# Tuning a minibinder for a STAS/SEC14 domain protein

The target is a STAS/SEC14 domain-containing protein from Polyangia.

Target sequence: MYTINNAVGALVEIRIWTPVTVEEAGAWSRDHDRVVDGVADTYVCFVDLVGATVFPPGAVEAYTAVMRDEPRLRRTGILLGTSAVQSLQVDRMLRDASNPVRRAYRDPLELLAWLDPVLGPLERVRLRSVMRQHGHVTELAHG

Starting binder: QRRKRRRSKKKKESAEERRRRLLQWFLEAAKLFAKLAKMAKSSKDGESSRIREQIRELQQYFRWMLEEMRRSQ

Predicted structure:
């Protein structure tokens, strides 16, 4: 299961839960293209993988293919779950796509620090609201 | 002018390249398994349930990799 949307400015919000089928990852690829086509200039991506564990190989291939074709991406911050296998799969995808603007973090505060420099004030507020809704920062969102 | 997304722009991976890639993934996963197994032997009760959960996830990953290797035959 996944969600993808652009609610505020250039911020693209992605959430993925397992189990995931290869067919579902293909649908995600098409929705990703549609959402980023709706952003006027560059975009900044937040990817929430906390509800995900292990991806089938075909899904990893689909995600990696999208990551290779993101010319307008400014930065991506990926929030990892607790699965060591997920971390291994994400690390593989990041190496294969070979773009240093993507980073993965377990700590939501480090992810915020990575994205904040390329976000405006309304986008920063939105990102913190999303993280709070997802349960990643259950207290006041300040460091 | 609307363009269809070009899926054929990516060069097709040969059967040998796919097998080498899957073997690389398998070796990385095996190293992780050995590390988790060592941690499970030495861990306190509270940590061992988290480690066992990760081992189950890794077993699922191994199953998918083996399945992918059979389909490549």
């Amino acid at each position: 299961m996944y969600t993808i949307n652009n609610a505020v400015g250039a911020l693209v919000e992605i959430r993925i839960w397992t189990p995931v089928t290869v067919e579902e990852a293909g649908a995600w690829s098409r929705d990703h293209d549609r959402v980023v086509d709706g952003v006027a200039d560059t975009y900044v991506c937040f990817v929430d993988l906390v509800g995900a564990t292990v991806f089938p190989p075909g899904a990893v291939e689909a995600y990696t293919a999208v990551m290779r074709d993101e010319p307008r991406l400014r930065r991506t911050g990926i929030l990892l779950g607790t699965s060591a296998v997920q971390s291994l799969q994400v690390d593989r995808m990041l190496r294969d796509a070979s773009n240093p603007v993507r980073r993965a973090y377990r700590d939501p505060l480090e992810l915020l620090a990575w994205l904040d420099p390329v976000l405006g004030p309304l986008e920063r507020v939105r990102l913190r609201s999303v993280m709070r809704q997802h349960g990643h920062v259950t207290e006041l969102a300040h460091g | 002018q609307r363009r269809k997304r070009r899926r054929s722009k990516k060069k097709k991976e040969s059967a040998e390249e796919r097998r080498r890639r899957l073997l690389q993934w398998f070796l990385e996963a095996a190293k992780l398994f050995a590390k988790l197994a060592k941690m499970a032997k030495s861990s306190k009760d509270g940590e061992s349930s988290r480690i066992r959960e990760q081992i189950r996830e890794l077993q699922q990953y191994f199953r998918w990799m083996l399945e992918e290797m059979r389909r490549s035959q």

Every structure here is predicted, and every outcome comes from comparing computed interfaces, not from measurement.

## Candidate 1

Is Q1→M + R3→A + K10→L a gain, a loss or a wash?

Prediction: A gain. This becomes the reference, the best design so far, on which further changes are made.

Binder positions 1 and 3 make no steady contact. In helix 1, K10 sits near the target's similarly positive R68, whereas leucine grazes target A65. Binder R21 and W25 gain packing against target E61 and V60 respectively, though binder R5 loses its salt bridge to target D33. Relieving repulsion may help, but no single change can be credited.

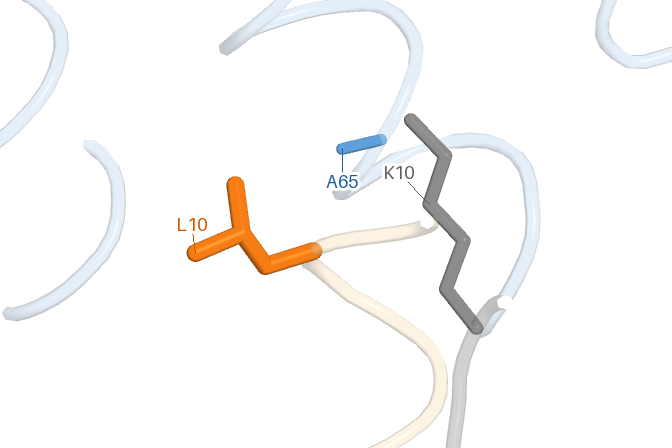
K10→L by target A65, the old binder overlaid on the new pose, with the old side chain gray, the new orange and the target blue. Only one of the repeated predictions is pictured each time, with dashes for its possible hydrogen bonds; the text follows the consensus of the predictions, so the two can differ.

## Candidate 2

Does R18→M make the binder less effective?

Prediction: Yes, less effective, so the reference stands.

Binder R18, in helix 2, forms a salt bridge with target E61. With methionine, the binder cannot be placed reliably, suggesting that the charge pair helps position it.

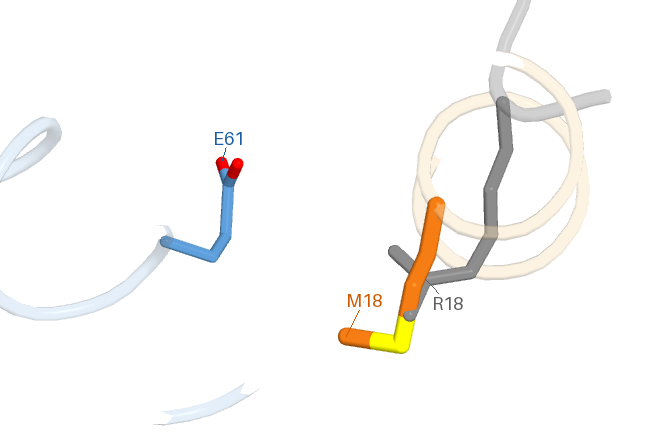
R18→M beside target E61.

## Candidate 3

Does E57→L weaken the interaction?

Prediction: No, it tightens greatly, and this becomes the reference.

In helix 3, binder E57 rests against target T53 and hydrogen-bonds to target S83. Leucine keeps the packing and gives up the bond. Partly burying a charge may cost more than that bond repays.

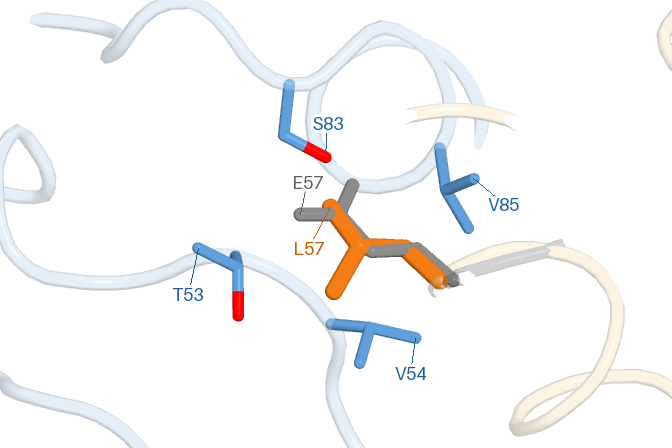
E57→L among target T53, V54, S83 and V85.

## Candidate 4

If we swap in R50→F, does the binder hold on any differently?

Prediction: Not really, and the reference keeps R50.

This helix 3 arginine has no steady partner. Phenylalanine reaches target T82, but binder Q54 stops packing against target S83, so the effects may cancel.

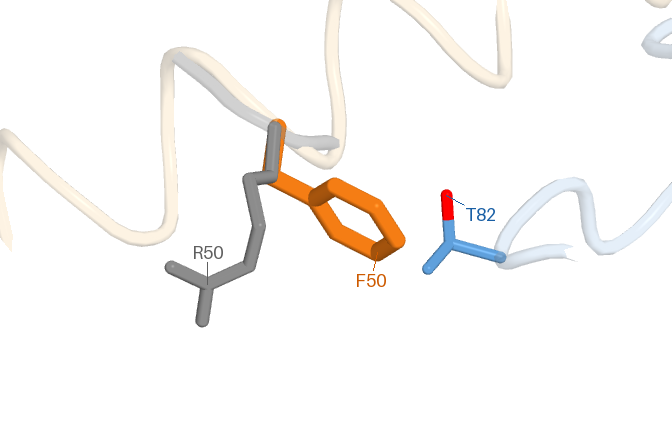
R50→F beside target T82.

## Candidate 5

Would R18→E + R21→N + E68→P bind better or worse than the reference?

Prediction: Far worse, and none of it is kept.

Binder R18 and R21 both form salt bridges to target E61, while binder E68 lies against target P57. The variant has no dependable pose. Losing both positive charges, facing an acid with an acid, and putting proline in a helix could each contribute.

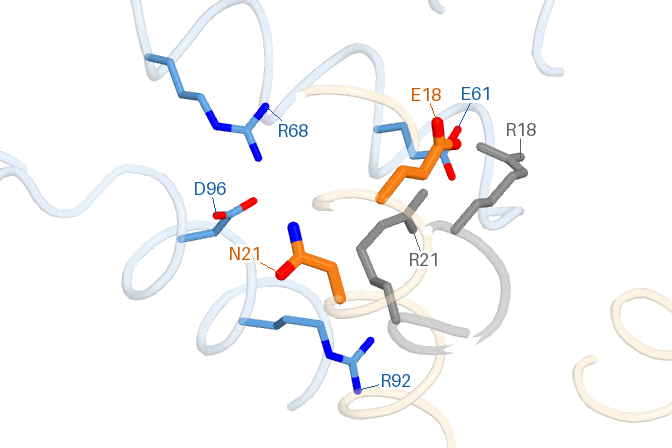
R18→E + R21→N overlaid on the reference pose, with target E61, R68, R92 and D96.

## Candidate 6

Does E28→T reduce affinity?

Prediction: Yes, affinity seems to fall sharply, so E28 stays.

Binder E28, in helix 2, makes a salt bridge with target R92. Threonine is short, neutral and less suited to helices, which may be why the binder's placement becomes uncertain.

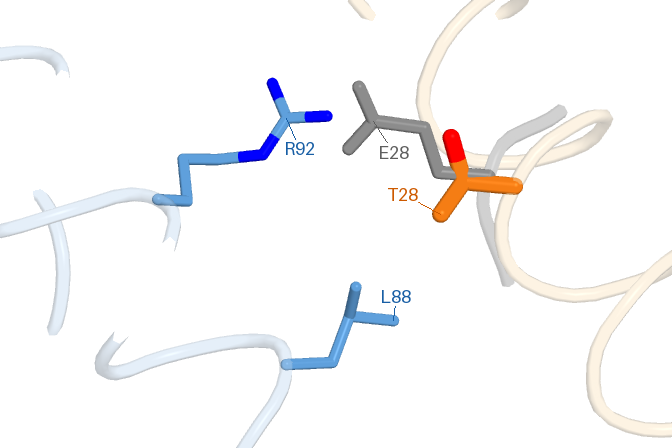
E28→T near target L88 and R92.

## Candidate 7

A quick check on E28→S + L58→K + M65→L: gain, loss or wash?

Prediction: A large loss, leaving the reference as it is.

No trustworthy pose emerges. Serine removes the charge that pairs with target R92, lysine puts a charge where binder L58 meets hydrophobic target V85, and leucine replaces a methionine grazing target P57. Their effects cannot be separated.

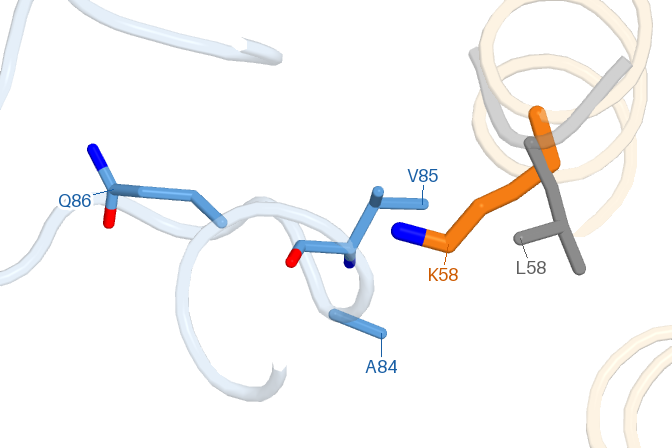
L58→K overlaid on the reference pose, with target A84, V85 and Q86.

## Candidate 8

Does E28→Y leave the binder less effective?

Prediction: Yes, much less, and it is dropped.

Again the binder loses its acidic partner for target R92, and again its position is unresolved. Aromatic bulk apparently cannot stand in for the charge.

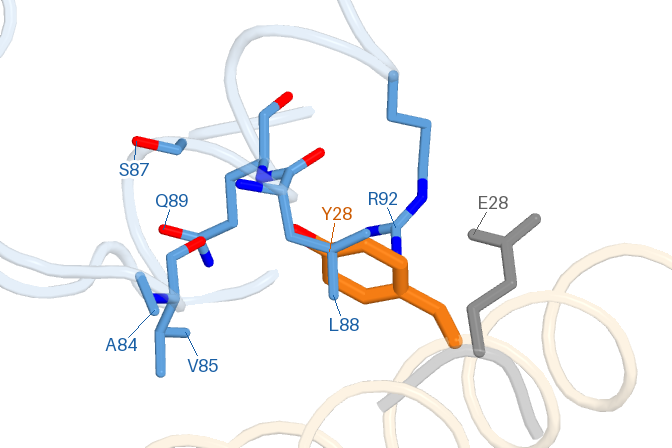
E28→Y with target A84, V85, S87, L88, Q89 and R92.

## Candidate 9

Does L22→E loosen the interaction?

Prediction: Yes, severely, so L22 remains.

Binder L22, in helix 2, only brushes target P57, while glutamate sits near the negative target E61. Binder R21 loses its packing there, and binder W25 leaves target P57 and V60 for L88. Leucine may support its neighbours, with charge repulsion adding to the cost of replacing it.

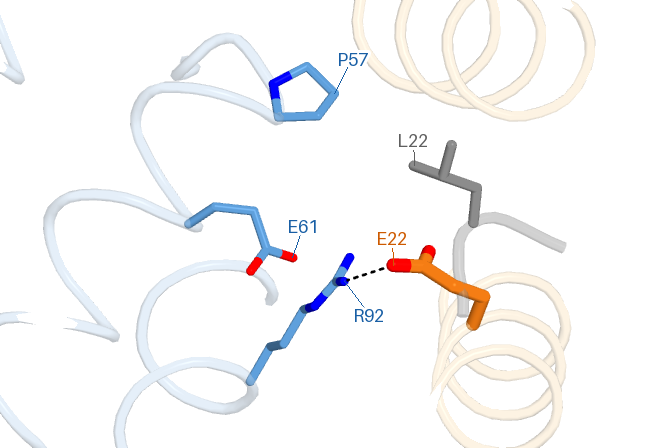
L22→E with target P57, E61 and R92.

## Candidate 10

With W25→I, does the binder's hold change?

Prediction: Yes, it loses some hold, and the reference is retained.

Binder W25, in helix 2, spans target P57, V60 and R92. Isoleucine reaches only R92, and binder R21 stops packing against target E61. This surface seems to need a broader side chain.

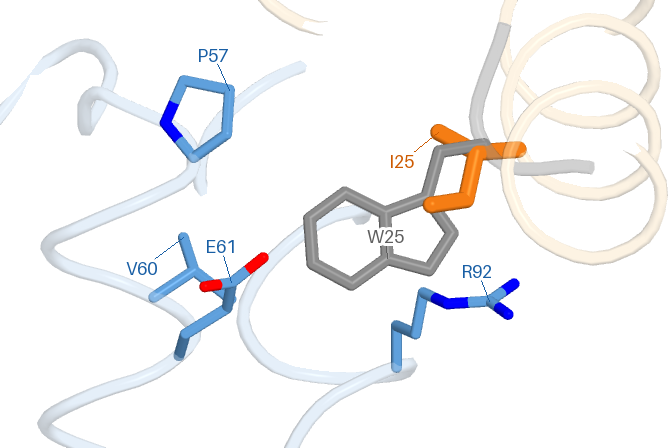
W25→I among target P57, V60, E61 and R92.

## Candidate 11

If you ordered Q54→M, should you expect better or worse binding?

Prediction: Much worse, so Q54 stays.

Binder Q54, in helix 3, lies against target S83 and hydrogen-bonds to the backbone of target A84. Methionine lacks the amide and yields no reliable pose, so that bond plausibly anchors the helix.

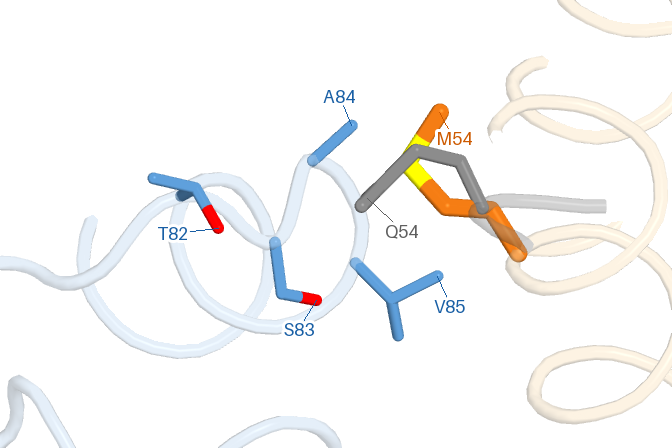
Q54→M beside target T82, S83, A84 and V85.

## Candidate 12

Does R18→E + E28→T + W64→Y lower affinity?

Prediction: Yes, it seems to drop steeply, and the reference stands.

The binder gives up its charge pairs from R18 to target E61 and from E28 to target R92, and its pose becomes uncertain. Binder W64 covers the target loop V54, F55 and P56, plus P57. Since E28→T alone is so damaging, we cannot judge the smaller tyrosine.

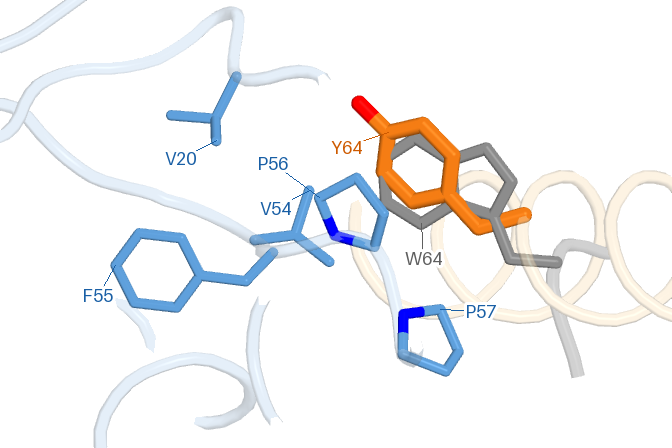
W64→Y with target V20, V54, F55, P56 and P57.

## Candidate 13

What about L22→N: gain, loss or wash?

Prediction: A large loss, and it is set aside.

Asparagine loses leucine's light touch on target P57. Binder W25 also leaves that proline, although binder M65 settles against it. Asparagine is neutral, so repulsion cannot explain both results at position 22. Lost hydrophobic support for W25 could.

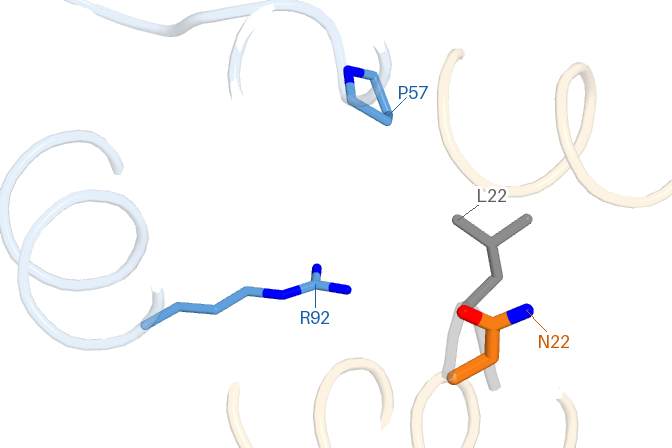
L22→N with target P57 and R92.

## Candidate 14

Does R7→T make binding less effective?

Prediction: No, it is about equally effective, and the reference keeps R7.

Binder R7, in helix 1, hydrogen-bonds to target S29, whereas threonine has no lasting contact. That bond appears to contribute little.

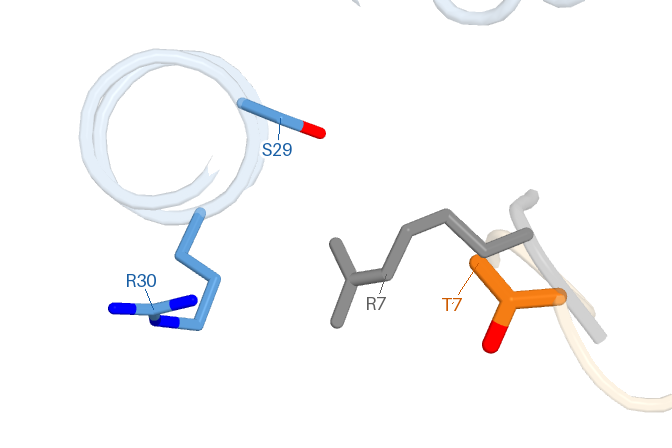
R7→T near target S29 and R30.

## Candidate 15

Does M65→I weaken the interaction?

Prediction: No, it becomes far tighter, giving a new reference.

Both side chains, in helix 3, merely graze target P57, though binder W25 gains packing against target E61. The stiffer isoleucine may steady its surroundings, but the contacts do not explain so large a gain.

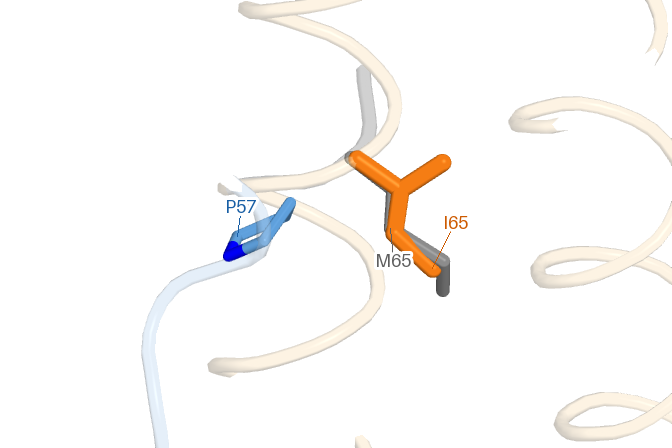
M65→I beside target P57.

## Candidate 16

If we try R7→L, does the grip differ?

Prediction: Not really, so it is not carried forward.

In this reference, neither side chain at position 7 steadily touches the target. Binder R2 gains a salt bridge, packing and a backbone hydrogen bond with target D33, to no evident benefit.

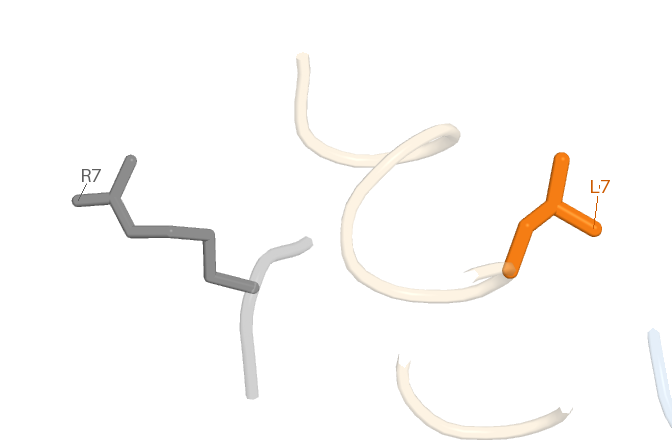
R7→L, the old binder overlaid on the new pose, with no target residue near enough to draw.

## Candidate 17

Would an E28→R variant bind better or worse than the reference?

Prediction: Far worse, and E28 is retained.

Binder E28 now forms salt bridges with target R92 and R95. Arginine leans on target L88 but brings a positive charge near R95, probably trading attraction for repulsion.

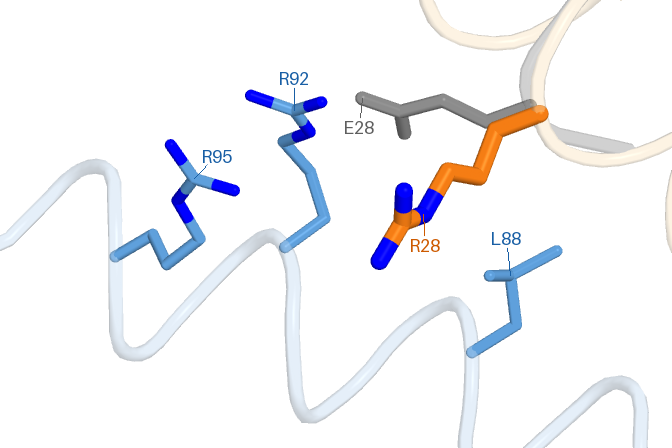
E28→R with target L88, R92 and R95.

## Candidate 18

Does W25→F reduce affinity?

Prediction: No, affinity seems steady, and the reference keeps W25.

Phenylalanine covers target P57, V60, E61 and R92 as tryptophan does, and binder Q24 gains a hydrogen bond to R92. Taken with the isoleucine result, this suggests that a flat aromatic face is what matters.

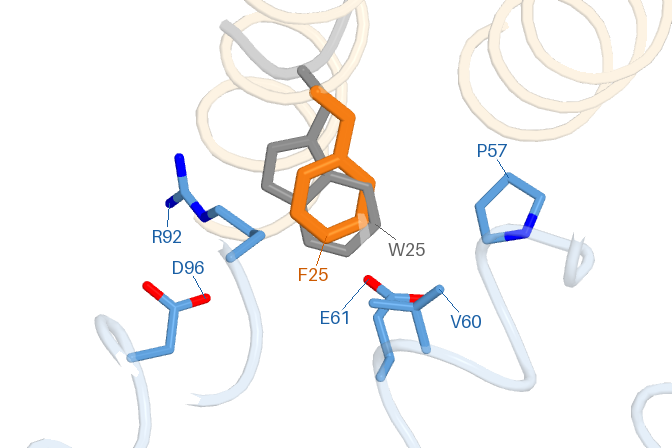
W25→F among target P57, V60, E61, R92 and D96.

## Candidate 19

Is E68→A a gain, a loss or a wash?

Prediction: A wash, leaving the reference unchanged.

Binder E68, in helix 3, rests on target P57, which alanine only skims. Neither the charge nor the fuller contact seems necessary.

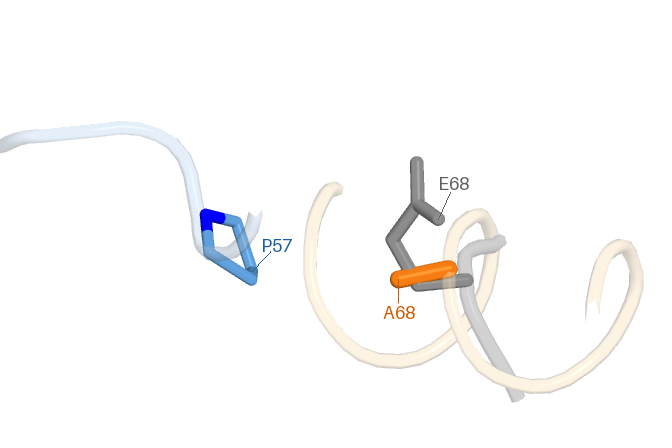
E68→A beside target P57.

## What the predictions favor

The best design is candidate 15, carrying Q1→M + R3→A + K10→L + E57→L + M65→I. Its interface is confidently modelled, and it is predicted to bind far better than the start.

Final binder: MRAKRRRSKLKKESAEERRRRLLQWFLEAAKLFAKLAKMAKSSKDGESSRIREQIRLLQQYFRWILEEMRRSQ

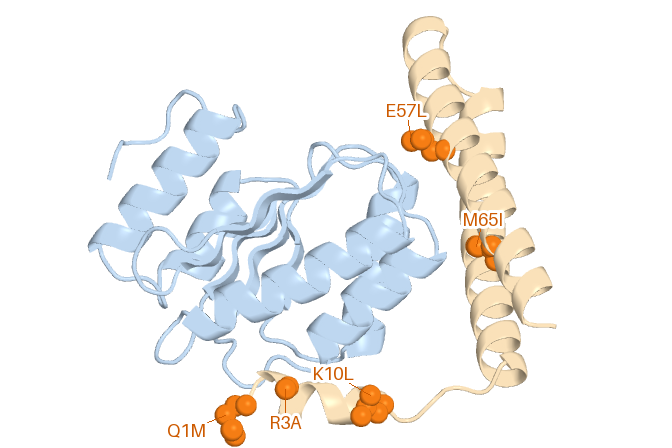
The final complex, with the target pale blue, the binder pale orange and side chains that differ from the start as orange spheres.

On binder helix 2, the predictions favor complementary charges: an acid at 28 facing target R92 and R95, and arginine at 18 facing target E61. Binder R21 shares that partner but is never changed alone. Position 25 calls for an aromatic ring, with leucine at 22 apparently supporting it.

On binder helix 3, they favor glutamine at 54 to bond with the backbone of target A84, leucine at 57 against target T53, and isoleucine at 65 near target P57. Binder L32, L58, Y61 and W64 supply hydrophobic packing around target V85 and the loop at V54, though no candidate isolates their contributions.

Binder positions 7, 50 and 68 tolerate the single changes tried. The predictions argue against removing the charges at 18 and 28, making 22 polar, or giving up the ring at 25 or the amide at 54.